User: An arginine on a strand of the target lies between two loops of my antibody Fv. The target is the putative pterin-4-alpha-carbinolamine dehydratase of Novosphingobium aromaticivorans.

Target: MTVARLTDAERDALLAELPEWALREDGLAIVRTFRFADFSQAWGFMNRVALHAEKTDHHPEWFNVYNRVEVTLTTHDADGLSARDADMARAMESFL

Starting antibody: VH: QITLKESGPTLVKPTQTLTLTCTFSGFSLSTPRIGLSWIRQPPGKALEWLASINYLSVRRYNPSLKSRLTVTKDTSKNQVVLTMTNMDPVDTATYYCAREDSGSYDYWGQGTLVTVSS VL: DIQMTQSPSSLSTSVGDRVTITCRASQDIVQSLAWYQQKPGKAPKLLIYDATKLQSGVASRFSGSGSGTDFTFTISSLQPEDVATYFCQQYQSWPITFGQGTKLEIK

In silico complex, binder last:
């Protein structure tokens, strides 16, 4: 199952659309840290994302400590970034 | 035990490129969640964030200066280097490097004053 | 960009007095706010992070409160060694931005 990799133009447009996200040095992932008032808010955000990820069959790599959630998005089947990463990033932004 | 120190020229002529090195000890930029930023302070003025690099080598730049800035790291030497092109007298400031832990800056270098004068 | 506006710009008060400095963010920053102390010729020193949390090794007379857009920094009983400039920093959104500072002096 092959998933199309974002073109450089599509990637650059995505990063311009979502300036809180940054490209990882290898160019294969985008990253963002989310900061909340407390653990309850961080956990609520993660739960909304988790339900969306299961519905769309695309899951983030993430780390949580207290009020902070660090997210990395990449698509293994694309060996880099795909539209799935872009859609997930937009969904995460909408849950704020 | 944690220290940071800025080094580089203290006098630069307009249009020249400034290169500053932050040498640090007591921590590693390979440690998860740790980053390092360059921050400057013109005499008598507010602090201005310039650039950051973290343990994942994710780089971020102040958008107002982005075309002039490059930040790199060498984890084997415990160094982070800032390059700022096309210097102007308004860039006269004390330049700091500071360790970021979760967004705030818990350790700072002593700063180095860079004067840009024709 | 999120602008940080401090008030007052300067303050002169007596040893033992309660000092209050405010910082207003142009957008909601939740609690992603730090307070720093800077003495002349010295690097800033972190006092408060996440709006309310005291940095290790910092005196308990320093405190912070607030969330959203309005934040307060308090020195419960001013000491002679507290003469400095104090400023806030937001880290909710890029770019990182700082307040312009409040110069604190003793009468």
């Amino acid at each position: 199952m092959t998933v199309a990799r974002l073109t450089d133009a599509e990637r650059d447009a995505l990063l311009a659309e979502l300036p809180e996200w940054a490209l990882r040095e290898d160019g294969l992932a985008i990253v963002r840290t989310f900061r909340f008032a407390d653990f309850s808010q961080a956990w609520g955000f993660m739960n909304r994302v988790a339900l969306h990820a299961e519905k769309t069959d695309h899951h983030p790599e993430w780390f949580n400590v207290y009020n902070r959630v660090e997210v990395t998005l990449t698509t293994h089947d694309a060996d880099g970034l795909s539209a799935r990463d872009a859609d997930m990033a937009r969904a995460m932004e909408s849950f704020l | 035990q944690i220290t940071l120190k800025e080094s580089g020229p203290t006098l630069v002529k307009p249009t020249q490129t400034l290169t500053l090195t932050c040498t640090f000890s007591g921590f590693s930029l390979s440690t998860p969640r740790i980053g390092l930023s360059w921050i400057r302070q013109p005499p008598g003025k507010a602090l201005e964030w310039l650039a950051s690099i973290n343990y994942l080598s994710v780089r971020r730049y102040n958008p107002s200066l982005k075309s002039r800035l490059t930040v790199t790291k060498d984890t084997s030497k415990n160094q982070v280097v800032l390059t700022m092109t096309n210097m102007d007298p308004v860039d006269t400031a004390t330049y700091y490097c500071a360790r970021e832990d979760s967004g705030s800056y818990d350790y700072w270098g002593q700063g180095t004053l860079v004067t840009v004068s024709s | 960009d999120i602008q940080m506006t401090q008030s007052p710009s300067s303050l002169s008060t007596s040893v033992g007095d309660r000092v209050t400095i405010t910082c207003r963010a142009s957008q909601d920053i939740v609690q992603s706010l730090a307070w720093y102390q800077q003495k002349p010729g010295k690097a800033p020193k972190l006092l408060i992070y996440d709006a309310t949390k005291l940095q290790s090794g910092v005196a308990s007379r320093f405190s912070g409160s607030g969330s959203g857009t309005d934040f307060t920094f308090t020195i419960s009983s001013l000491q002679p060694e507290d003469v400095a400039t104090y400023f806030c920093q937001q880290y909710q959104s890029w770019p990182i931005t700082f307040g312009q500072g409040t110069k604190l002096e003793i009468k």

How do they meet?

Advisor: All structures and binding outcomes here are computed, not measured. Numbering is sequential along each chain; antibody residues are labelled heavy or light, and the rest are the target's.

That arginine, R35, hydrogen-bonds with heavy S102, light Y91 and light Q92. Heavy R33 rests against F63 and forms a salt bridge with E70, close to the positive R68. Other contacts reach the loop carrying E20 and E25.

User: What does heavy R33F + heavy S102F + light Q31L + light Q92E do?

Advisor: Besides those contacts, heavy S102 hydrogen-bonds to R68, and light Q31 grazes A37. The variant is predicted to weaken binding, so the start remains the running best. No reliable bound arrangement emerges to show which edit is responsible.

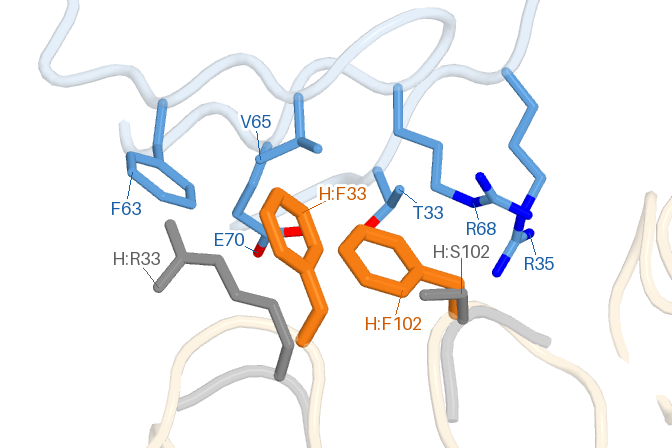
Heavy R33F and heavy S102F near R35, F63 and R68, with old side chains gray, new ones orange and target residues blue. Dashes in these pictures mark polar contacts in a single prediction; only those that persist from model to model count as bonds in the text.

User: And heavy R33F alone?

Advisor: Replacing the arginine that touches F63 and E70 is predicted to strengthen binding, and this becomes the running best. The ring lies against T33, F63, V65, R68 and E70, while heavy P32 now meets F63 and heavy L56 meets E70. Broader packing and less repulsion from R68 probably outweigh the lost salt bridge.

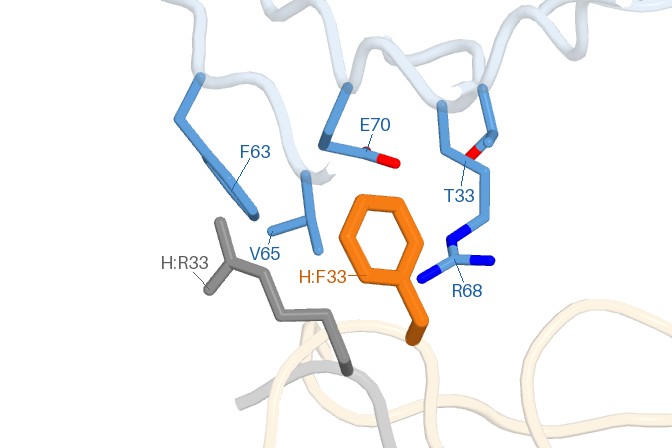
Heavy R33F among T33, F63, V65, R68 and E70.

User: What about adding heavy P32M + heavy R59K + heavy S102E + light D50Q?

Advisor: In that order, the old residues touch F63, pair with E25, bond to R35 and R68, and graze N67. Predicted binding is about the same, and the edits are dropped. Methionine keeps the F63 contact and glutamate the backbone bond to R35. The E25 salt bridge and R68 bond disappear, suggesting that they are dispensable here or that their loss is offset.

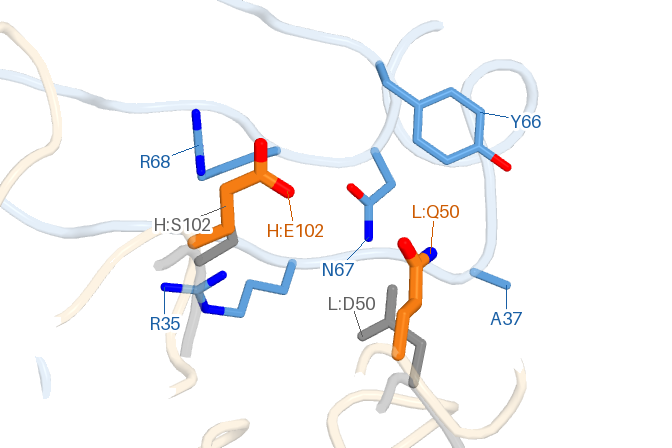
Heavy S102E and light D50Q with R35, Y66, N67 and R68.

User: How does heavy P32F + heavy F33E + light S32D + light S93R fare?

Advisor: The heavy pair covers the F63 patch, while light S32 brushes R35 and light S93 brushes E20. The result is a large predicted loss, with no dependable placement of the antibody. Putting a carboxylate beside F63 and the acidic E70 is a plausible cause, though it is not isolated.

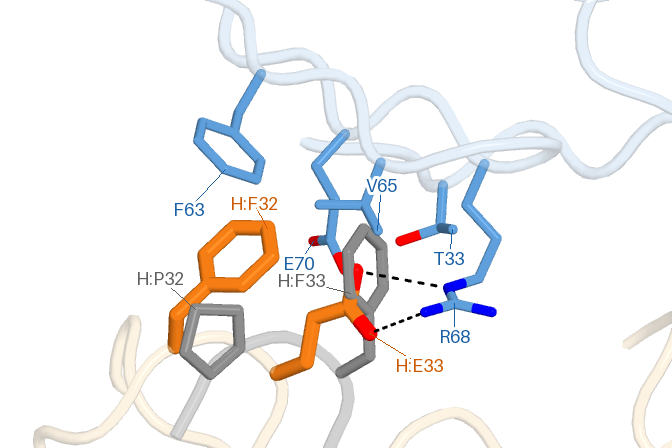
Heavy F33E and heavy P32F with F63, V65, R68 and E70.

User: And heavy L56R + light V30I + light Q92Y + light W94N?

Advisor: Heavy L56 touches E70, light V30 touches A37, light Q92 skims E20 and R35, and the light W94 backbone bonds to E20. Predicted binding is much weaker. Heavy R56 gains a hydrogen bond to T72 and light I30 reaches F36, but light N94 hardly meets E20. Heavy R60 also loses E20, and heavy V58 loses V31, so a loosened grip on that region may explain the loss.

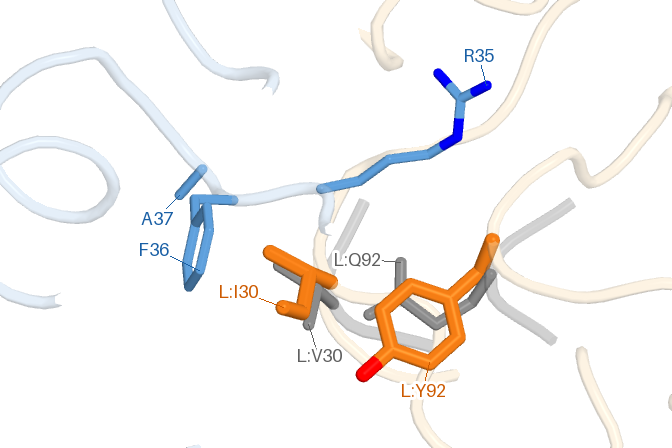
Light V30I and light Q92Y with R35, F36 and A37.

User: What happens with heavy Y55W + heavy S57R + light V30L + light Q92W?

Advisor: Heavy Y55 rests on F63 and light V30 on A37; heavy S57 only grazes E25, as light Q92 does E20 and R35. The set is predicted to destabilize the complex. The larger side chains add packing on E70, R24, E25 and R35, but heavy R60 and light W94 lose their E20 bonds. That, or repulsion between heavy R57 and R24, may outweigh the extra contact.

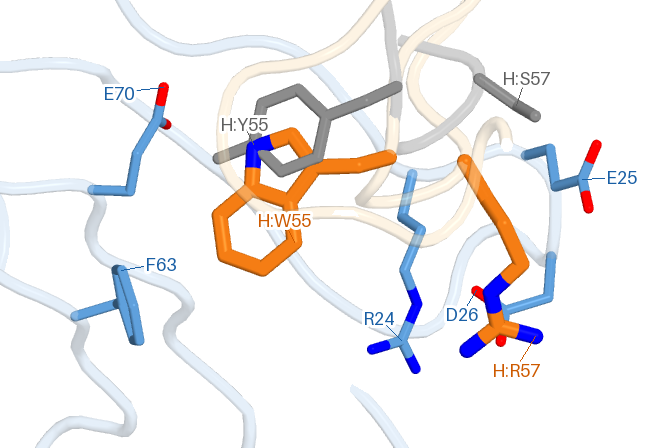
Heavy S57R and heavy Y55W with R24, E25, F63 and E70.

User: What about heavy V58E?

Advisor: The valine sits against V31. Replacing it is predicted to weaken binding greatly, leaving no trustworthy bound structure. A charge probably pays heavily for shedding water at this nonpolar contact.

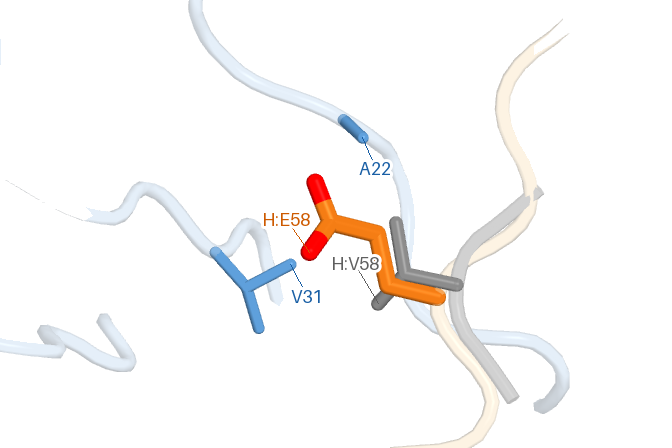
Heavy V58E with A22 and V31.

User: And next door, heavy S57N?

Advisor: The serine only just reaches E25. Predicted binding is essentially unchanged, so the running best stands. Asparagine packs and hydrogen-bonds with E25, but heavy V58 loses V31, and the two effects may cancel.

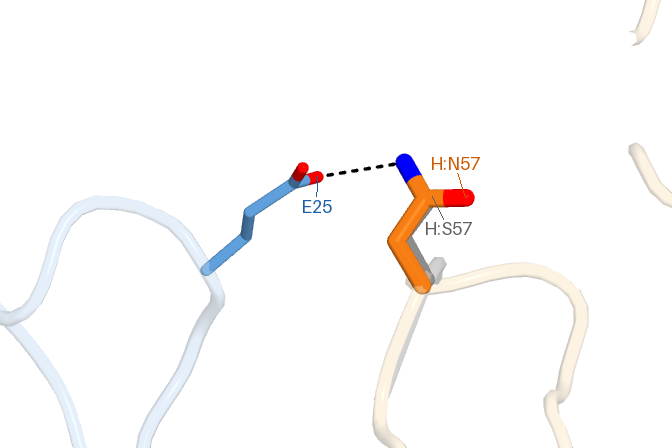
Heavy S57N beside E25.

User: What does heavy R60F do?

Advisor: The arginine hydrogen-bonds to the backbone of P19 and E20. The edit brings a predicted loss. Phenylalanine settles on A22 but cannot donate those bonds, which likely matters. Heavy R59 also loses its E25 salt bridge, and heavy S102 its bond to R35.

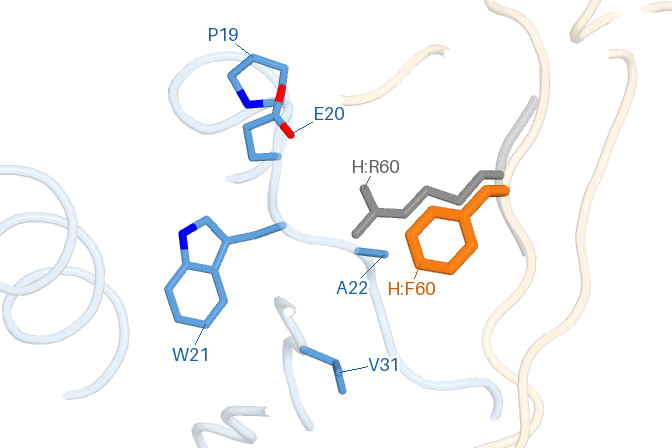
Heavy R60F with P19, E20, W21 and A22.

User: And heavy R60V?

Advisor: Starting from the same backbone bonds, this is predicted to destabilize the complex severely. Its contacts are too uncertain to describe. With both nonpolar replacements losing, arginine's reach and hydrogen-bond donors seem important.

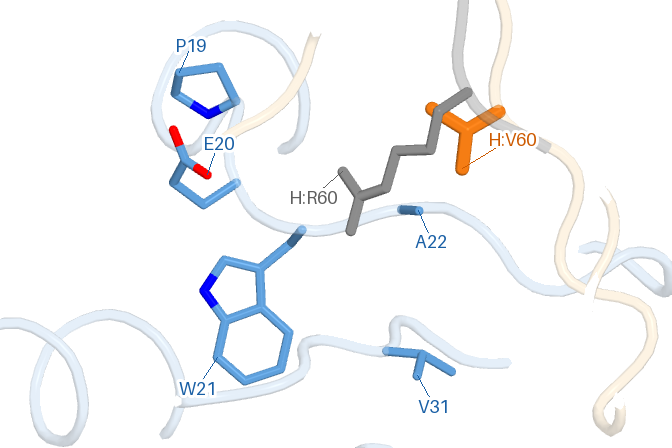
Heavy R60V with P19, E20, W21 and A22.

User: How about heavy S102G + light Q31K?

Advisor: Heavy S102 contacts R68 and bonds through its backbone to R35; light Q31 has no steady partner. There is no clear predicted change, and neither edit is kept. Glycine gives up R68 but retains the R35 bond, which needs no side chain. Light K31 rests on A37, perhaps compensating.

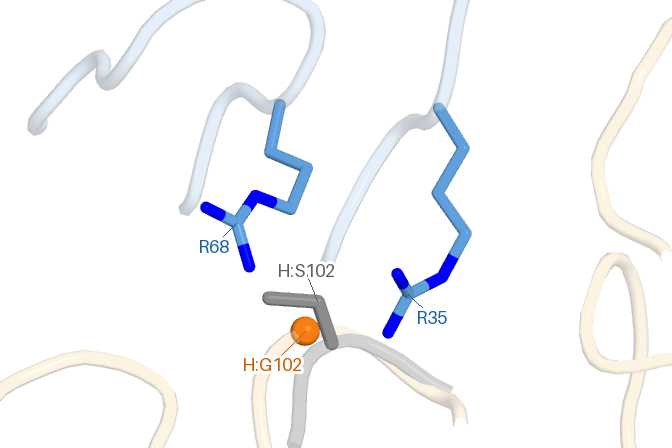
Heavy S102G with R35 and R68.

User: What about heavy F33R + heavy I34V?

Advisor: Heavy F33 spans the patch around F63, while heavy I34 makes no lasting contact. Predicted binding is weaker. Arginine touches F63, V65 and the like-charged R68 without a salt bridge to E70, and the valine stays off the target. Heavy P32 and heavy L56 lose their packing, and heavy S102 its R35 bond. Uncompensated repulsion may contribute.

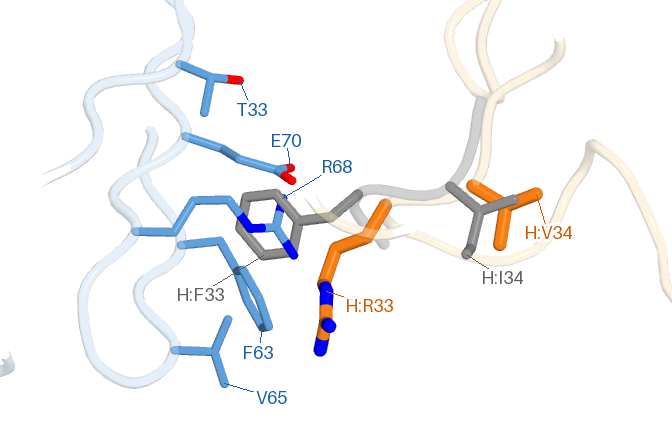
Heavy F33R and heavy I34V with F63, V65, R68 and E70.

User: And light V30I + light K53H?

Advisor: Light V30 lies on A37, and light K53 brushes Y66. The pair gives a slight predicted gain and becomes the running best. Isoleucine still lies on A37 and histidine has no steady partner, so the contacts do not explain the gain.

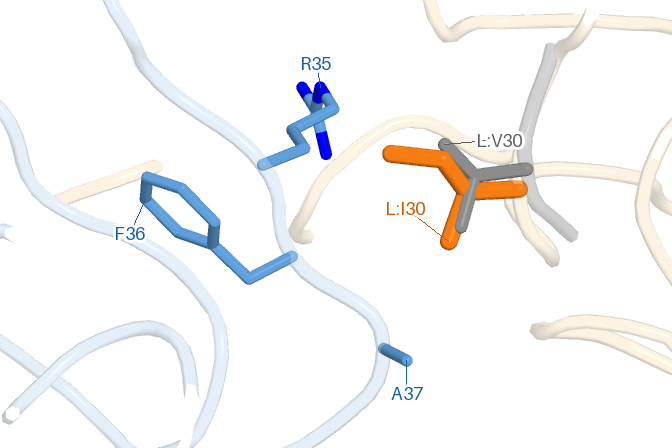
Light V30I with R35, F36 and A37.

User: From there, what does heavy F33R + light H53K do?

Advisor: The ring covers F63, V65, R68 and E70, and the histidine is free of the target. Restoring both starting residues is predicted to weaken binding. Arginine pairs with E70 but sits near R68, while lysine finds no partner. Heavy P32, heavy S102 and light Y91 all lose packing. This fits the earlier advantage of phenylalanine in this loop.

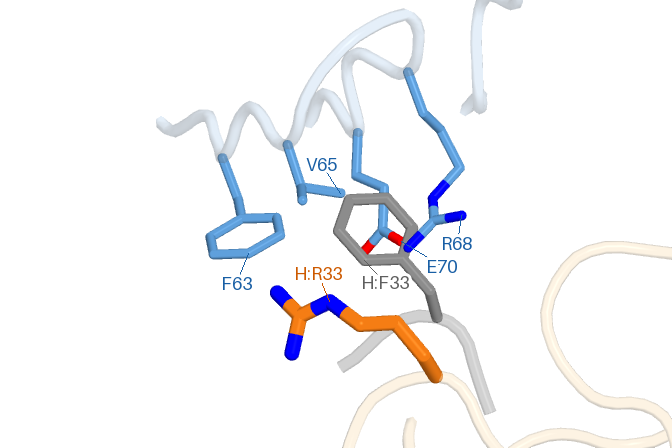
Heavy F33R with F63, V65, R68 and E70.

User: And heavy F33R + heavy L56E?

Advisor: The ring has those same contacts, and heavy L56 now only skims V31 and E70. Predicted binding holds about level, so the running best stays. Arginine again touches F63 and pairs with E70 near R68, while glutamate grazes E25. The added negative charge might offset the arginine's cost, but the contacts offer no clear explanation.

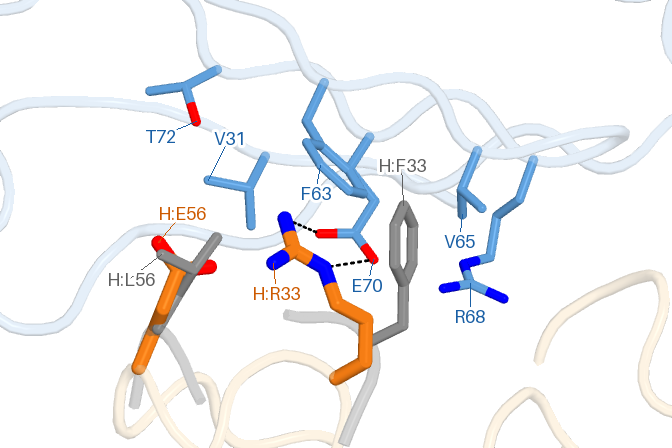
Heavy F33R and heavy L56E with V31, F63, R68 and E70.

User: What about heavy P32G + heavy F33R + heavy I34V + heavy S102G?

Advisor: The proline and phenylalanine both touch F63, the isoleucine has no steady contact, and the serine bonds to R35 and R68. This variant is predicted to stabilize the complex and becomes the running best. Heavy R33 meets F63 and pairs with E70, now without crowding R68. Heavy G102 keeps the R35 bond, while heavy G32 and heavy V34 make no steady contact. The glycines may let the loops seat the arginine better, though no single edit can take the credit.

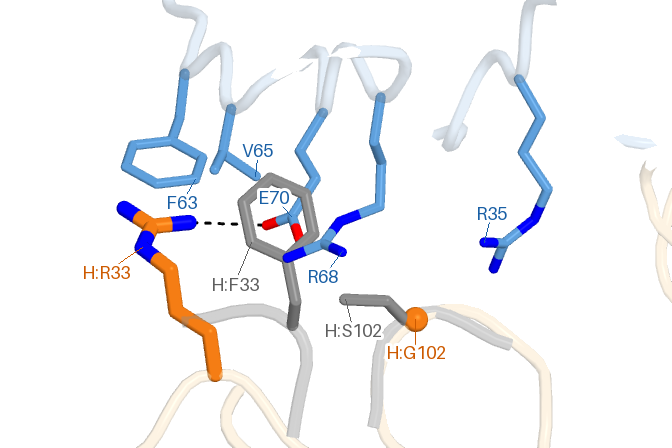
Heavy F33R and heavy S102G with R35, F63, R68 and E70.

User: What does light Q31K do on its own?

Advisor: The glutamine lightly touches A37. Predicted binding barely moves, and the edit is not kept. Lysine touches A37 just as lightly, suggesting a peripheral position, and extra packing elsewhere on E20, A22 and F36 brings no evident benefit.

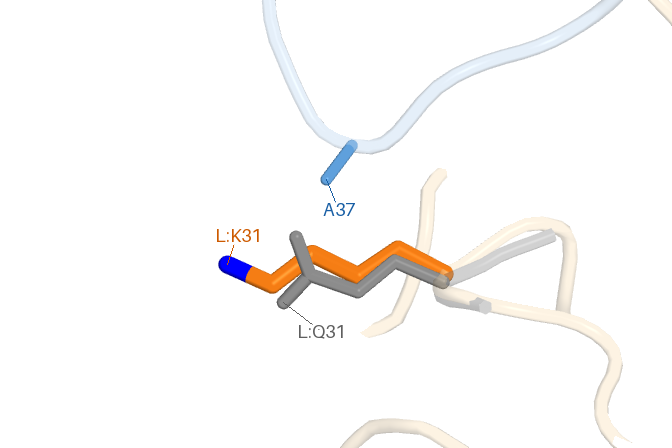
Light Q31K beside A37.

User: And light W94D?

Advisor: The tryptophan's backbone bonds to E20. The edit causes a large predicted loss. Aspartate scarcely reaches E20, and although light S93 gains a bond there, heavy R60 loses its own and heavy E100 loses a salt bridge to R35. Repulsion from E20 is plausible. The variant with neutral asparagine here also fares poorly, so the ring's bulk may matter too.

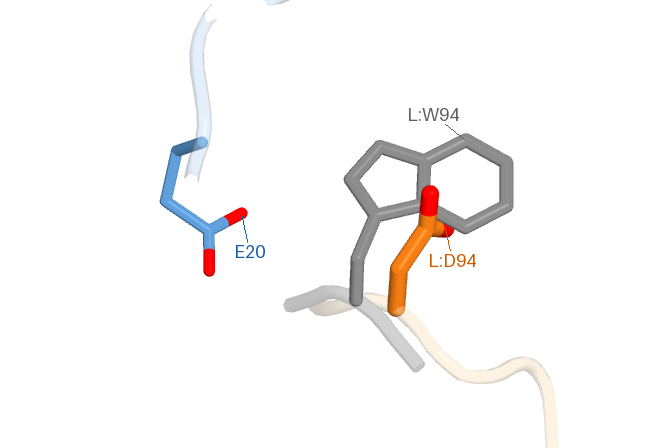
Light W94D beside E20.

User: Which design is best overall?

Advisor: The one carrying heavy P32G + heavy I34V + heavy S102G + light V30I + light K53H, with heavy R33 as at the start. Its predicted binding is far stronger than the starting antibody's, and its interface is modelled with moderate confidence.

Final antibody: VH: QITLKESGPTLVKPTQTLTLTCTFSGFSLSTGRVGLSWIRQPPGKALEWLASINYLSVRRYNPSLKSRLTVTKDTSKNQVVLTMTNMDPVDTATYYCAREDGGSYDYWGQGTLVTVSS VL: DIQMTQSPSSLSTSVGDRVTITCRASQDIIQSLAWYQQKPGKAPKLLIYDATHLQSGVASRFSGSGSGTDFTFTISSLQPEDVATYFCQQYQSWPITFGQGTKLEIK

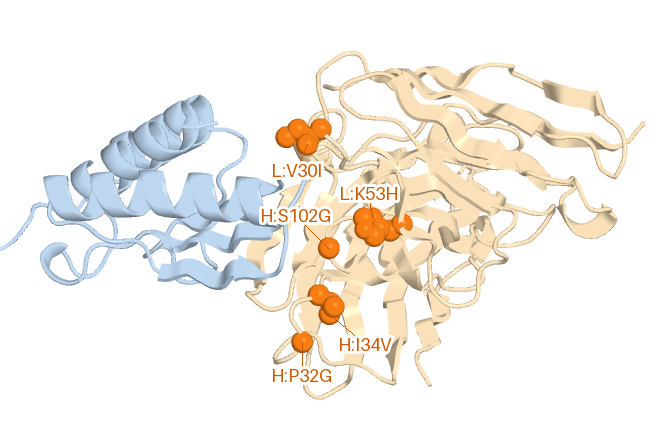
The whole final complex, with the target pale blue, the antibody pale orange and side chains that differ from the start as orange spheres.

User: What does this target want from a binder?

Advisor: The predictions favor surrounding R35 with an acid at heavy 100 and hydrogen bonds from light Q92 and the backbones of light Y91 and heavy 102, where glycine suffices. Against F63 and E70, they favor phenylalanine at heavy 33 in the original loop or, better, arginine together with heavy G32, heavy V34 and heavy G102, where it reaches E70 and avoids R68.

They also favor a small nonpolar residue at heavy 58 against V31, an aliphatic one at light 30 against A37, and arginine at heavy 60 with tryptophan at light 94 to hold E20. They disfavor acids at heavy 58 or light 94, nonpolar replacements at heavy 60, and added bulk that gains contacts at the expense of the E20 hydrogen bonds.